Fitting a nanobody to a bacterial UPF0235 protein

How does a binder grip a surface that mixes positive charge with greasy side chains and bare backbone? That is the problem at this site on the UPF0235 protein DEF51_31110, where lysine and arginine lie among hydrophobic residues on helices, strands and loops.

The target: MSLSIEATRTGCAFRVRVSPRASRDAIGGAHDGALKVALTAPPVEGAANAALVKLLAKRFGVSKSAVRIVSGESSRNKRVEVDGVSPDQARRSL

The starting nanobody: QVQLVESGGGLVQAGGSLRLSCTASGYKELFSIMAWYRQAPGKERELVAAIGIAGNAKYADSVKGRFTISRDNTKNTVSLQMDSLKPEDTAVYYCNAKNLSLYTGKEIDFWGQGTQVTVSS

In silico complex, binder last:
């Protein structure tokens, strides 16, 4: 199933499934409508969340403040919003 | 193969305007950052302007208020509108596009061949 991306007032939103303690940071496609993301960061809440925000901000070429985890801060299953990036632009970037 | 092709350079009198354009081909994704650099004779290449997918732009101090960068994500095109040109703006202008590789997590970038801009007094 392809990545499910929703429009927001200021950009887009999508679900993310995080795999911590990976051998490298990578964006690994979609599963069940969610983006799979591997992170080298340890599975401590703040470290993995910061690494996710940094990786996505770098992928979209936006500031870290444009990328927010809006739910699932303590879960491997997260919802992320990205400001200034439309759903179509996000699909072409992920 | 990814190719960046610049156009729009030339000779212009001081105070005039030029619009540079750069179209990327051979790449199916959006670039994280598209940018313009310039290099005058005897000087190092310097960043002029950069723009992200969201349209978020940054400029060198020397061009703020005179140059405007924009990108067209449907055409994979980046443009630089250059107004109020000065002889000091004379340089070869290079298109640059950067991405973060999804598979390796490493930055990759591509460069155009350059287009000459000459501003006469």
């Amino acid at each position: 199933m392809s990545l499910s991306i929703e429009a927001t007032r200021t950009g887009c939103a999508f679900r993310v499934r995080v795999s911590p303690r990976a051998s490298r940071d990578a964006i690994g496609g979609a599963h069940d409508g969610a983006l799979k993301v591997a992170l080298t960061a340890p599975p401590v809440e703040g470290a993995a969340n910061a690494a996710l925000v940094k990786l996505l901000a770098k992928r979209f070429g936006v500031s870290k403040s444009a990328v927010r985890i809006v739910s699932g801060e303590s879960s491997r299953n997260k919802r992320v919003e990205v400001d200034g990036v439309s759903p179509d632009q996000a699909r072409r970037s992920l | 193969q990814v190719q960046l092709v610049e156009s729009g350079g030339g000779l212009v009198q001081a105070g005039g305007s030029l619009r540079l354009s750069c179209t990327a081909s051979g790449y199916k994704e959006l670039f994280s950052i598209m940018a313009w650099y310039r290099q005058a004779p005897g000087k190092e290449r310097e960043l002029v302007a950069a723009i992200g997918i969201a349209g978020n732009a940054k400029y060198a101090d020397s061009v703020k208020g005179r140059f405007t960068i924009s990108r067209d994500n449907t055409k994979n095109t980046v443009s630089l509108q250059m107004d109020s040109l000065k002889p000091e703006d004379t340089a070869v202008y290079y298109c640059n596009a950067k991405n973060l590789s999804l598979y390796t997590g490493k930055e990759i970038d591509f460069w155009g061949q350059g287009t000459q801009v000459t501003v006469s007094s």

Numbering is sequential along each chain, with no antibody scheme. All structures and binding changes here are computed, and none is confirmed by measurement. Each trial mutates the parent, the best nanobody so far.

What does L30M+S32R+L100K do to the complex? The binder's Leu30 rests on the target's Gln89 and Arg92, Ser32 hydrogen-bonds to its Lys58 and Arg59, and Leu100 lies against both and Leu55. The complex is predicted to weaken greatly, with no reliable pose. Added positive charge may repel this basic patch, though no mutation is tested separately.

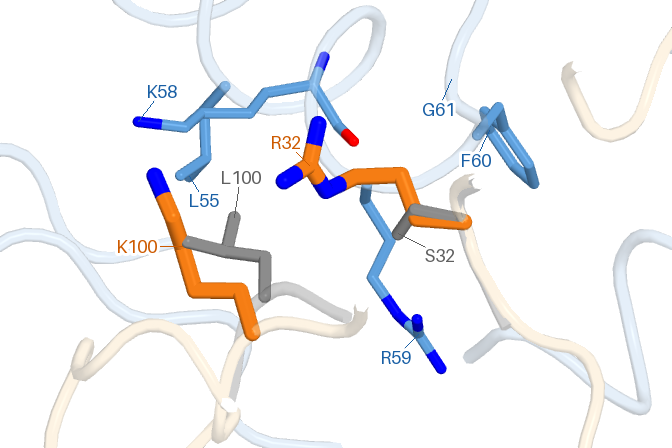
L100K and S32R overlaid on the parent's pose near target Leu55, Lys58 and Arg59, with old side chains gray, new ones orange and target residues blue. Here and below, any dashes link polar atoms that lie close in one sampled model; the discussion ignores those that don't recur across predictions.

Is K28Q+G52L+L102R predicted to bind more tightly or more loosely? Lys28 grazes the target's Arg92, Gly52 grazes its Phe60 and Gly61, and Leu102 nestles against its Ile27, Arg59 and Leu94. Far more loosely, by prediction, and its placement is uncertain. Arginine in a partly greasy niche is one suspect, crowding at position 52 another.

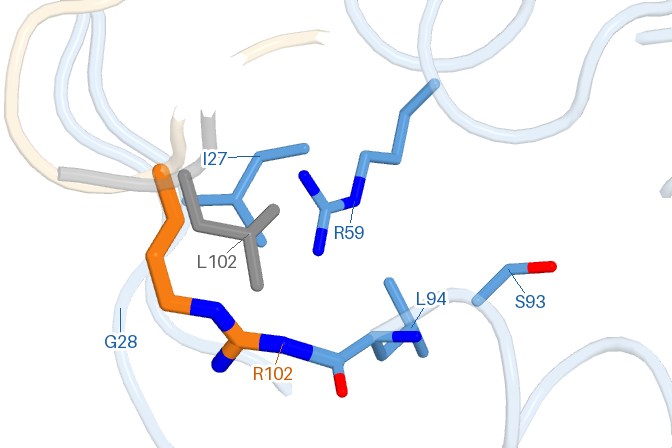
L102R near target Ile27, Arg59 and Leu94.

Where does the prediction place N99Y: stronger, weaker or unchanged? The binder's Asn99 hydrogen-bonds to the target's Arg59. The variant is a much weaker binder in the model, without a trustworthy pose. The aromatic ring may be too bulky here.

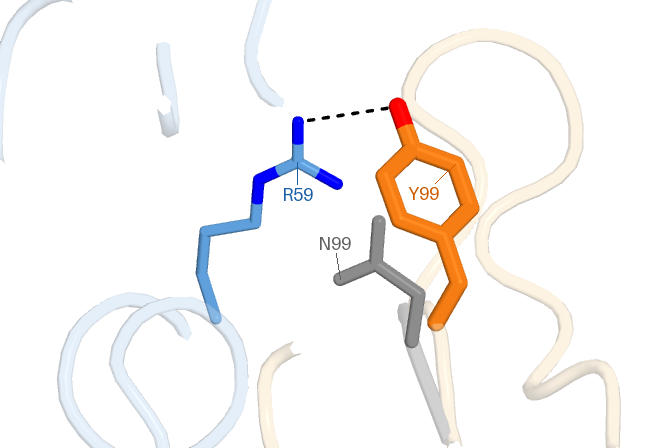
N99Y beside target Arg59.

What does Y103E do? Tyr103, in the binder's CDR3 loop, hydrogen-bonds through its backbone to the target's Arg24. The mutation strengthens the modelled complex and enters the parent. Glu103 keeps that bond, while the binder's Leu30 loses its backbone bond to target Arg92. These contacts do not explain the gain, but negative charge plausibly suits the basic surroundings.

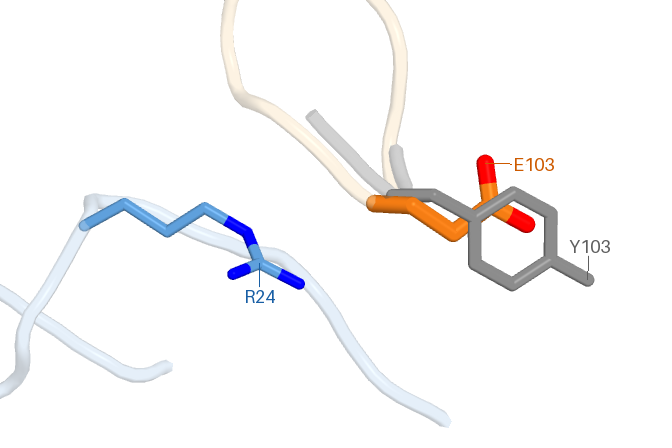
Y103E beside target Arg24.

Is the modelled complex tighter or looser with I33K? The binder's Ile33 sits against the target's Gly61. Looser, the prediction says. Lysine still reaches Gly61, but the binder's Ile53 loses its backbone bond to target Phe60. A branched, uncharged side chain may seat this region better.

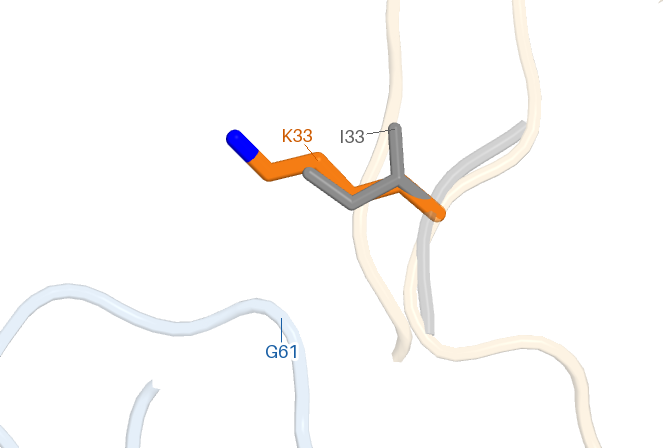
I33K beside target Gly61.

How would you sort L100E+L102I+G105D? In this parent, Leu100 covers the target's Leu55, Lys58 and Arg59, Leu102 packs and pairs backbones with its Ile27, and Gly105 skims its Asp25. It is expected to bind far more weakly, and no convincing pose emerges. Negative charge is apparently no general remedy: it may spoil packing at position 100 or repel target Asp25.

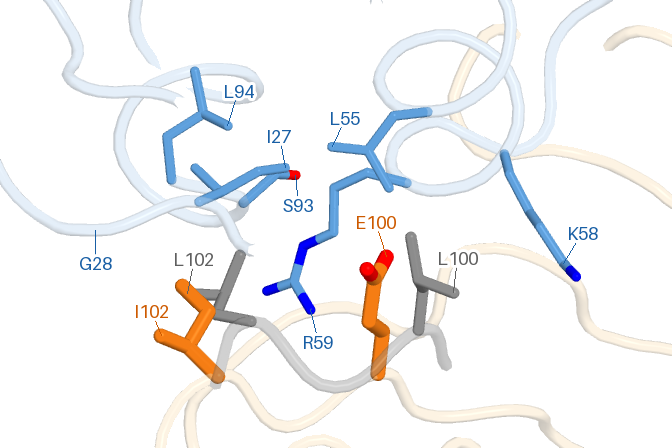
L102I and L100E overlaid on the parent's pose near target Ile27, Leu55, Lys58 and Arg59.

What happens with E29G? The binder's Glu29 forms a salt bridge with the target's Arg59. Predicted strength hardly changes, and the parent stays. Glycine merely brushes target Arg92, so the bridge seems dispensable, perhaps because pairing charges barely repays stripping away their water.

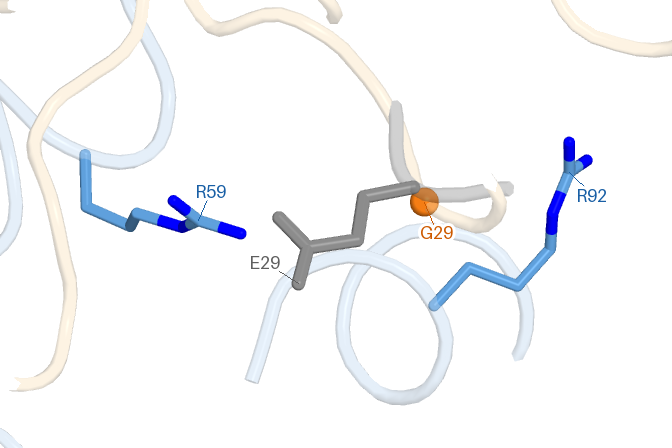
E29G near target Arg59 and Arg92.

Does L30A tighten or loosen the predicted grip? Leu30, in the binder's CDR1, leans on the target's Gln89 and Arg92. The computed grip is far looser, with no dependable pose. Alanine is probably too short to cover the hydrocarbon stems of those polar side chains.

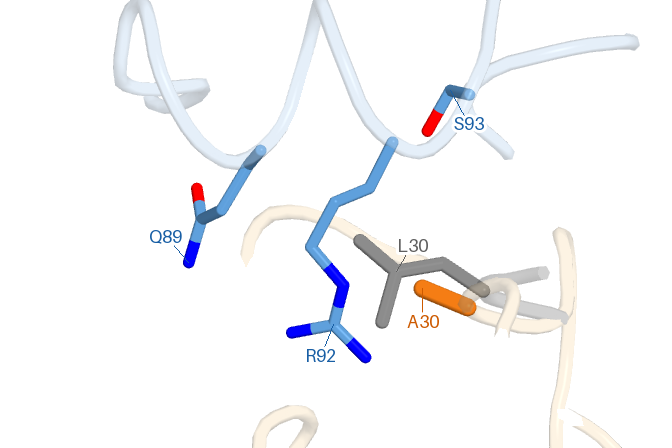
L30A overlaid on the parent's pose near target Gln89 and Arg92.

Is G105P computed to be stronger, weaker or the same? The binder's Gly105 only skims the target's Asp25. It is predicted to be much weaker, and its position is unresolved. So light a contact explains little, but proline restricts the backbone and lacks an amide hydrogen, either of which could disrupt CDR3.

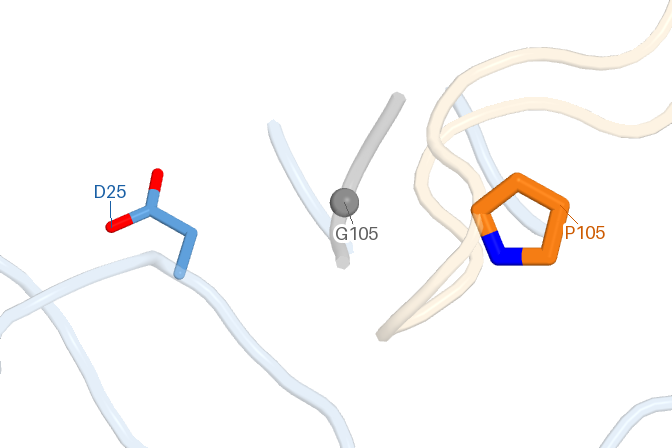
G105P overlaid on the parent's pose near target Asp25.

What does K28M+I53W+L102W do? Lys28 grazes the target's Arg92, Ile53 bonds to its Phe60 backbone and touches Val85 and Gln89, and Leu102 lies on its Ile27 and Arg59. Modelled binding falls steeply, leaving no credible pose. Either tryptophan could overfill its site.

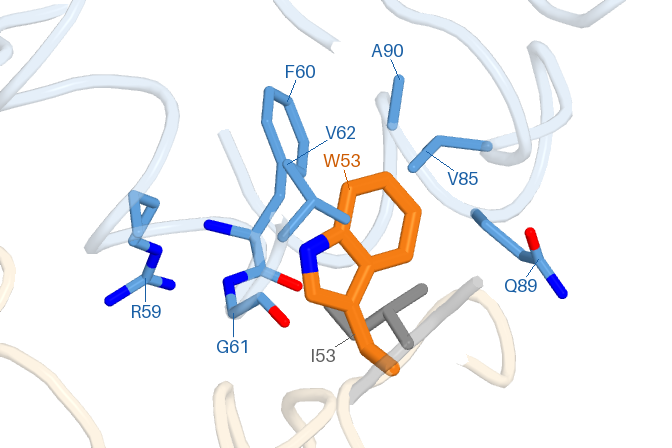
I53W overlaid on the parent's pose near target Phe60, Val85 and Gln89.

Is S32A+L102D+E107L expected to hold more tightly or more loosely? Ser32 bonds to the target's backbone at Lys58 and Arg59, Leu102 meets its Ile27, and Glu107 forms a salt bridge with its Lys58. Far more loosely, in the calculation, with no settled pose. A hydroxyl, a greasy contact and a charge pair disappear together, so we cannot apportion blame.

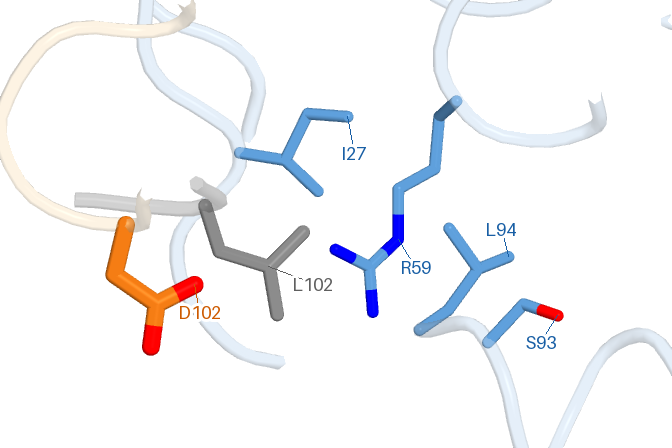
L102D overlaid on the parent's pose near target Ile27, Arg59 and Leu94.

Where would you put G52T+A54L+N99E? Gly52 lies near the target's Phe60 and Gly61, Ala54 touches its Gly84, and Asn99 bonds to its Arg59. It goes among the much weaker predicted binders, its pose in doubt. Enlarging small CDR2 residues may push the backbones apart, though Glu99 could also contribute.

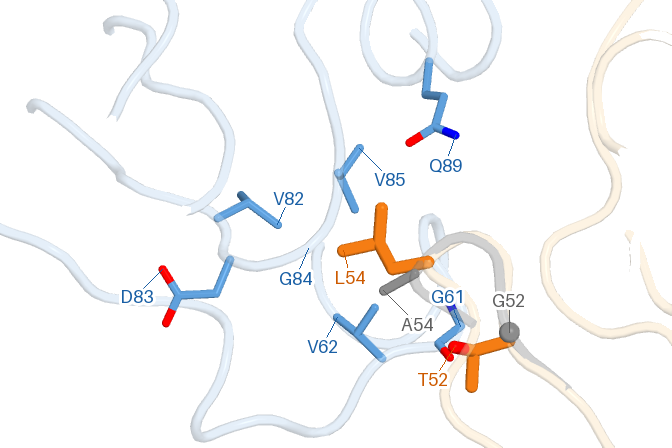
A54L and G52T overlaid on the parent's pose near target Gly61, Gly84 and Val85.

What does E29Q do to computed binding? Again we replace the binder's Glu29, partner of the target's Arg59. Nothing notable is predicted, so the parent stands. Gln29 settles against target Arg92. The binder's Leu30 gains hydrogen bonds to target Arg59 and Arg92 and its Ser32 to Arg59, while Leu100 loses its bond there. Rearranged bonds need not add strength.

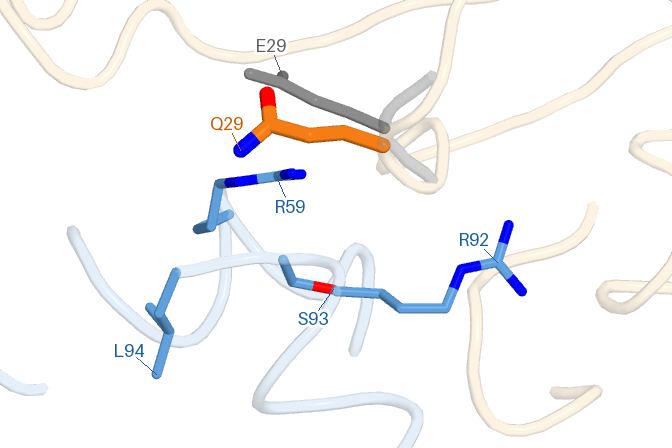
E29Q near target Arg59 and Arg92.

Is L100M predicted to be tighter or looser? The binder's Leu100 packs against the target's Leu55, Lys58 and Arg59, with a backbone bond to the last. Tighter, according to the model, and it becomes the parent. Methionine keeps the same contacts, so the reason is unclear; its flexible chain may fit more snugly.

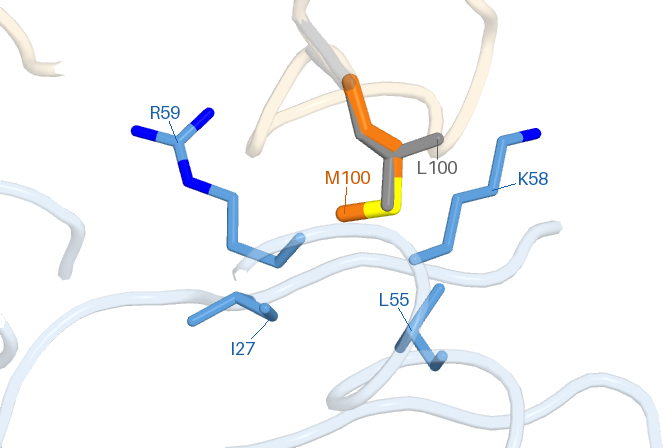
L100M among target Leu55, Lys58 and Arg59.

How do you classify L102W alone? The binder's Leu102 pairs backbones with the target's Ile27 and packs against that residue and Arg59. It is a far weaker binder by prediction, lacking a reliable pose. This mutation suffices by itself, suggesting that the niche is too small for tryptophan.

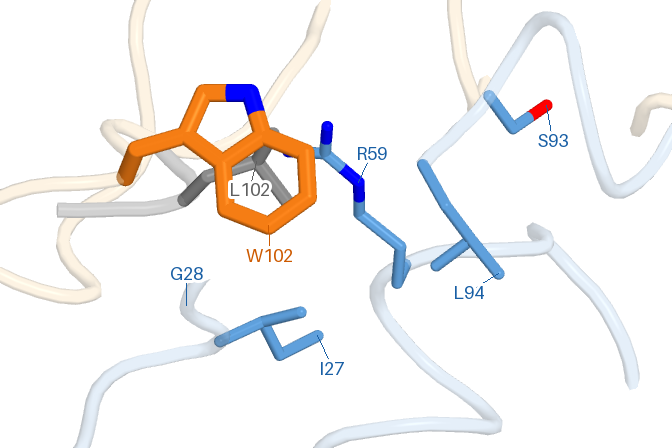
L102W near target Ile27, Arg59 and Leu94.

What does E29G+N99L+M100L do? Glu29 forms a salt bridge with the target's Arg59, Asn99 hydrogen-bonds to it, and Met100 covers it along with Leu55 and Lys58. The predicted complex strengthens, and this variant becomes the parent. Gly29 and Leu99 barely reach the target, and Leu100 keeps methionine's contacts. The binder's Tyr27 now hydrogen-bonds to target Arg59, and its Ser32 packs against that arginine. Since E29G alone was neutral and M100L undoes a gain, N99L is a plausible contributor, but no trial isolates it.

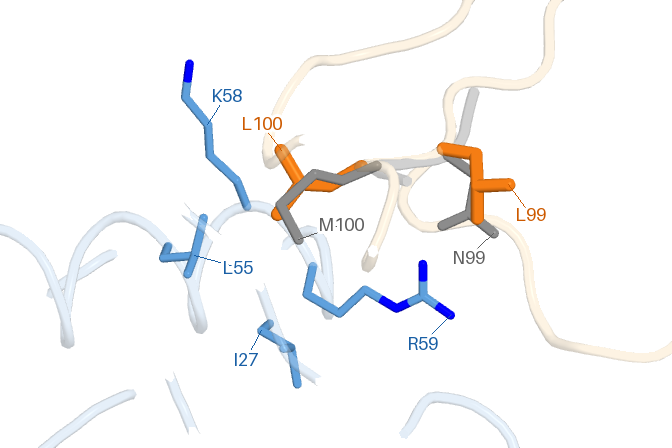
M100L and N99L near target Leu55, Lys58 and Arg59.

Is A54M expected to bind more tightly or more loosely? The binder's Ala54 sits against the target's Gly84. Much more loosely, the model suggests, and it finds no secure pose. Close approach to a glycine backbone probably leaves no room for a long side chain.

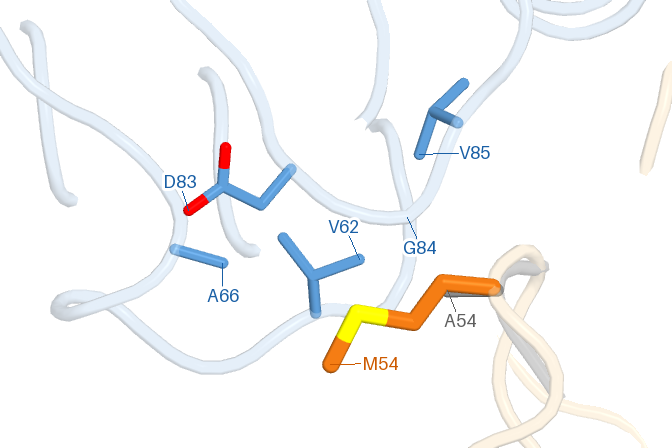
A54M near target Asp83, Gly84 and Val85.

The best design overall carries E29G+N99L+Y103E. It is predicted to bind far better than the start, with a confidently modelled interface.

Its sequence: QVQLVESGGGLVQAGGSLRLSCTASGYKGLFSIMAWYRQAPGKERELVAAIGIAGNAKYADSVKGRFTISRDNTKNTVSLQMDSLKPEDTAVYYCNAKLLSLETGKEIDFWGQGTQVTVSS

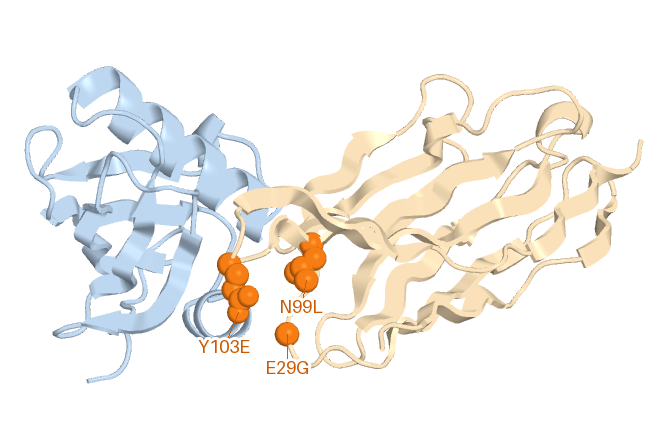
The final complex, with the target pale blue, the binder pale orange and side chains that differ from the start as orange spheres.

So what does this target want? The predictions favor medium-sized hydrophobic side chains on the binder: Leu30 against target Gln89 and Arg92, Ile33 against Gly61, leucine or methionine at 100 over Leu55, Lys58 and Arg59, and Leu102 against Ile27. Ile53 packs on target Phe60 and Val85, though it is never changed alone.

Bonds to the target's backbone run through the modelled interface, from the binder's Ser32 to Lys58 and Arg59, Ile53 to Phe60, Asn56 to Gly61, Leu102 to Ile27 and Gly105 to Asp25. Target Arg59 is a hub, yet it appears not to need a salt bridge from position 29 or a hydrogen bond from 99.

The predictions also favor glutamate over tyrosine at binder position 103, a small residue at 54 and glycine at 105. They argue against aromatic bulk at 99 or 102, shortening Leu30, lysine at 33 and proline at 105. Charge at 100 or 102 looks risky too, although that evidence comes only from combined mutations.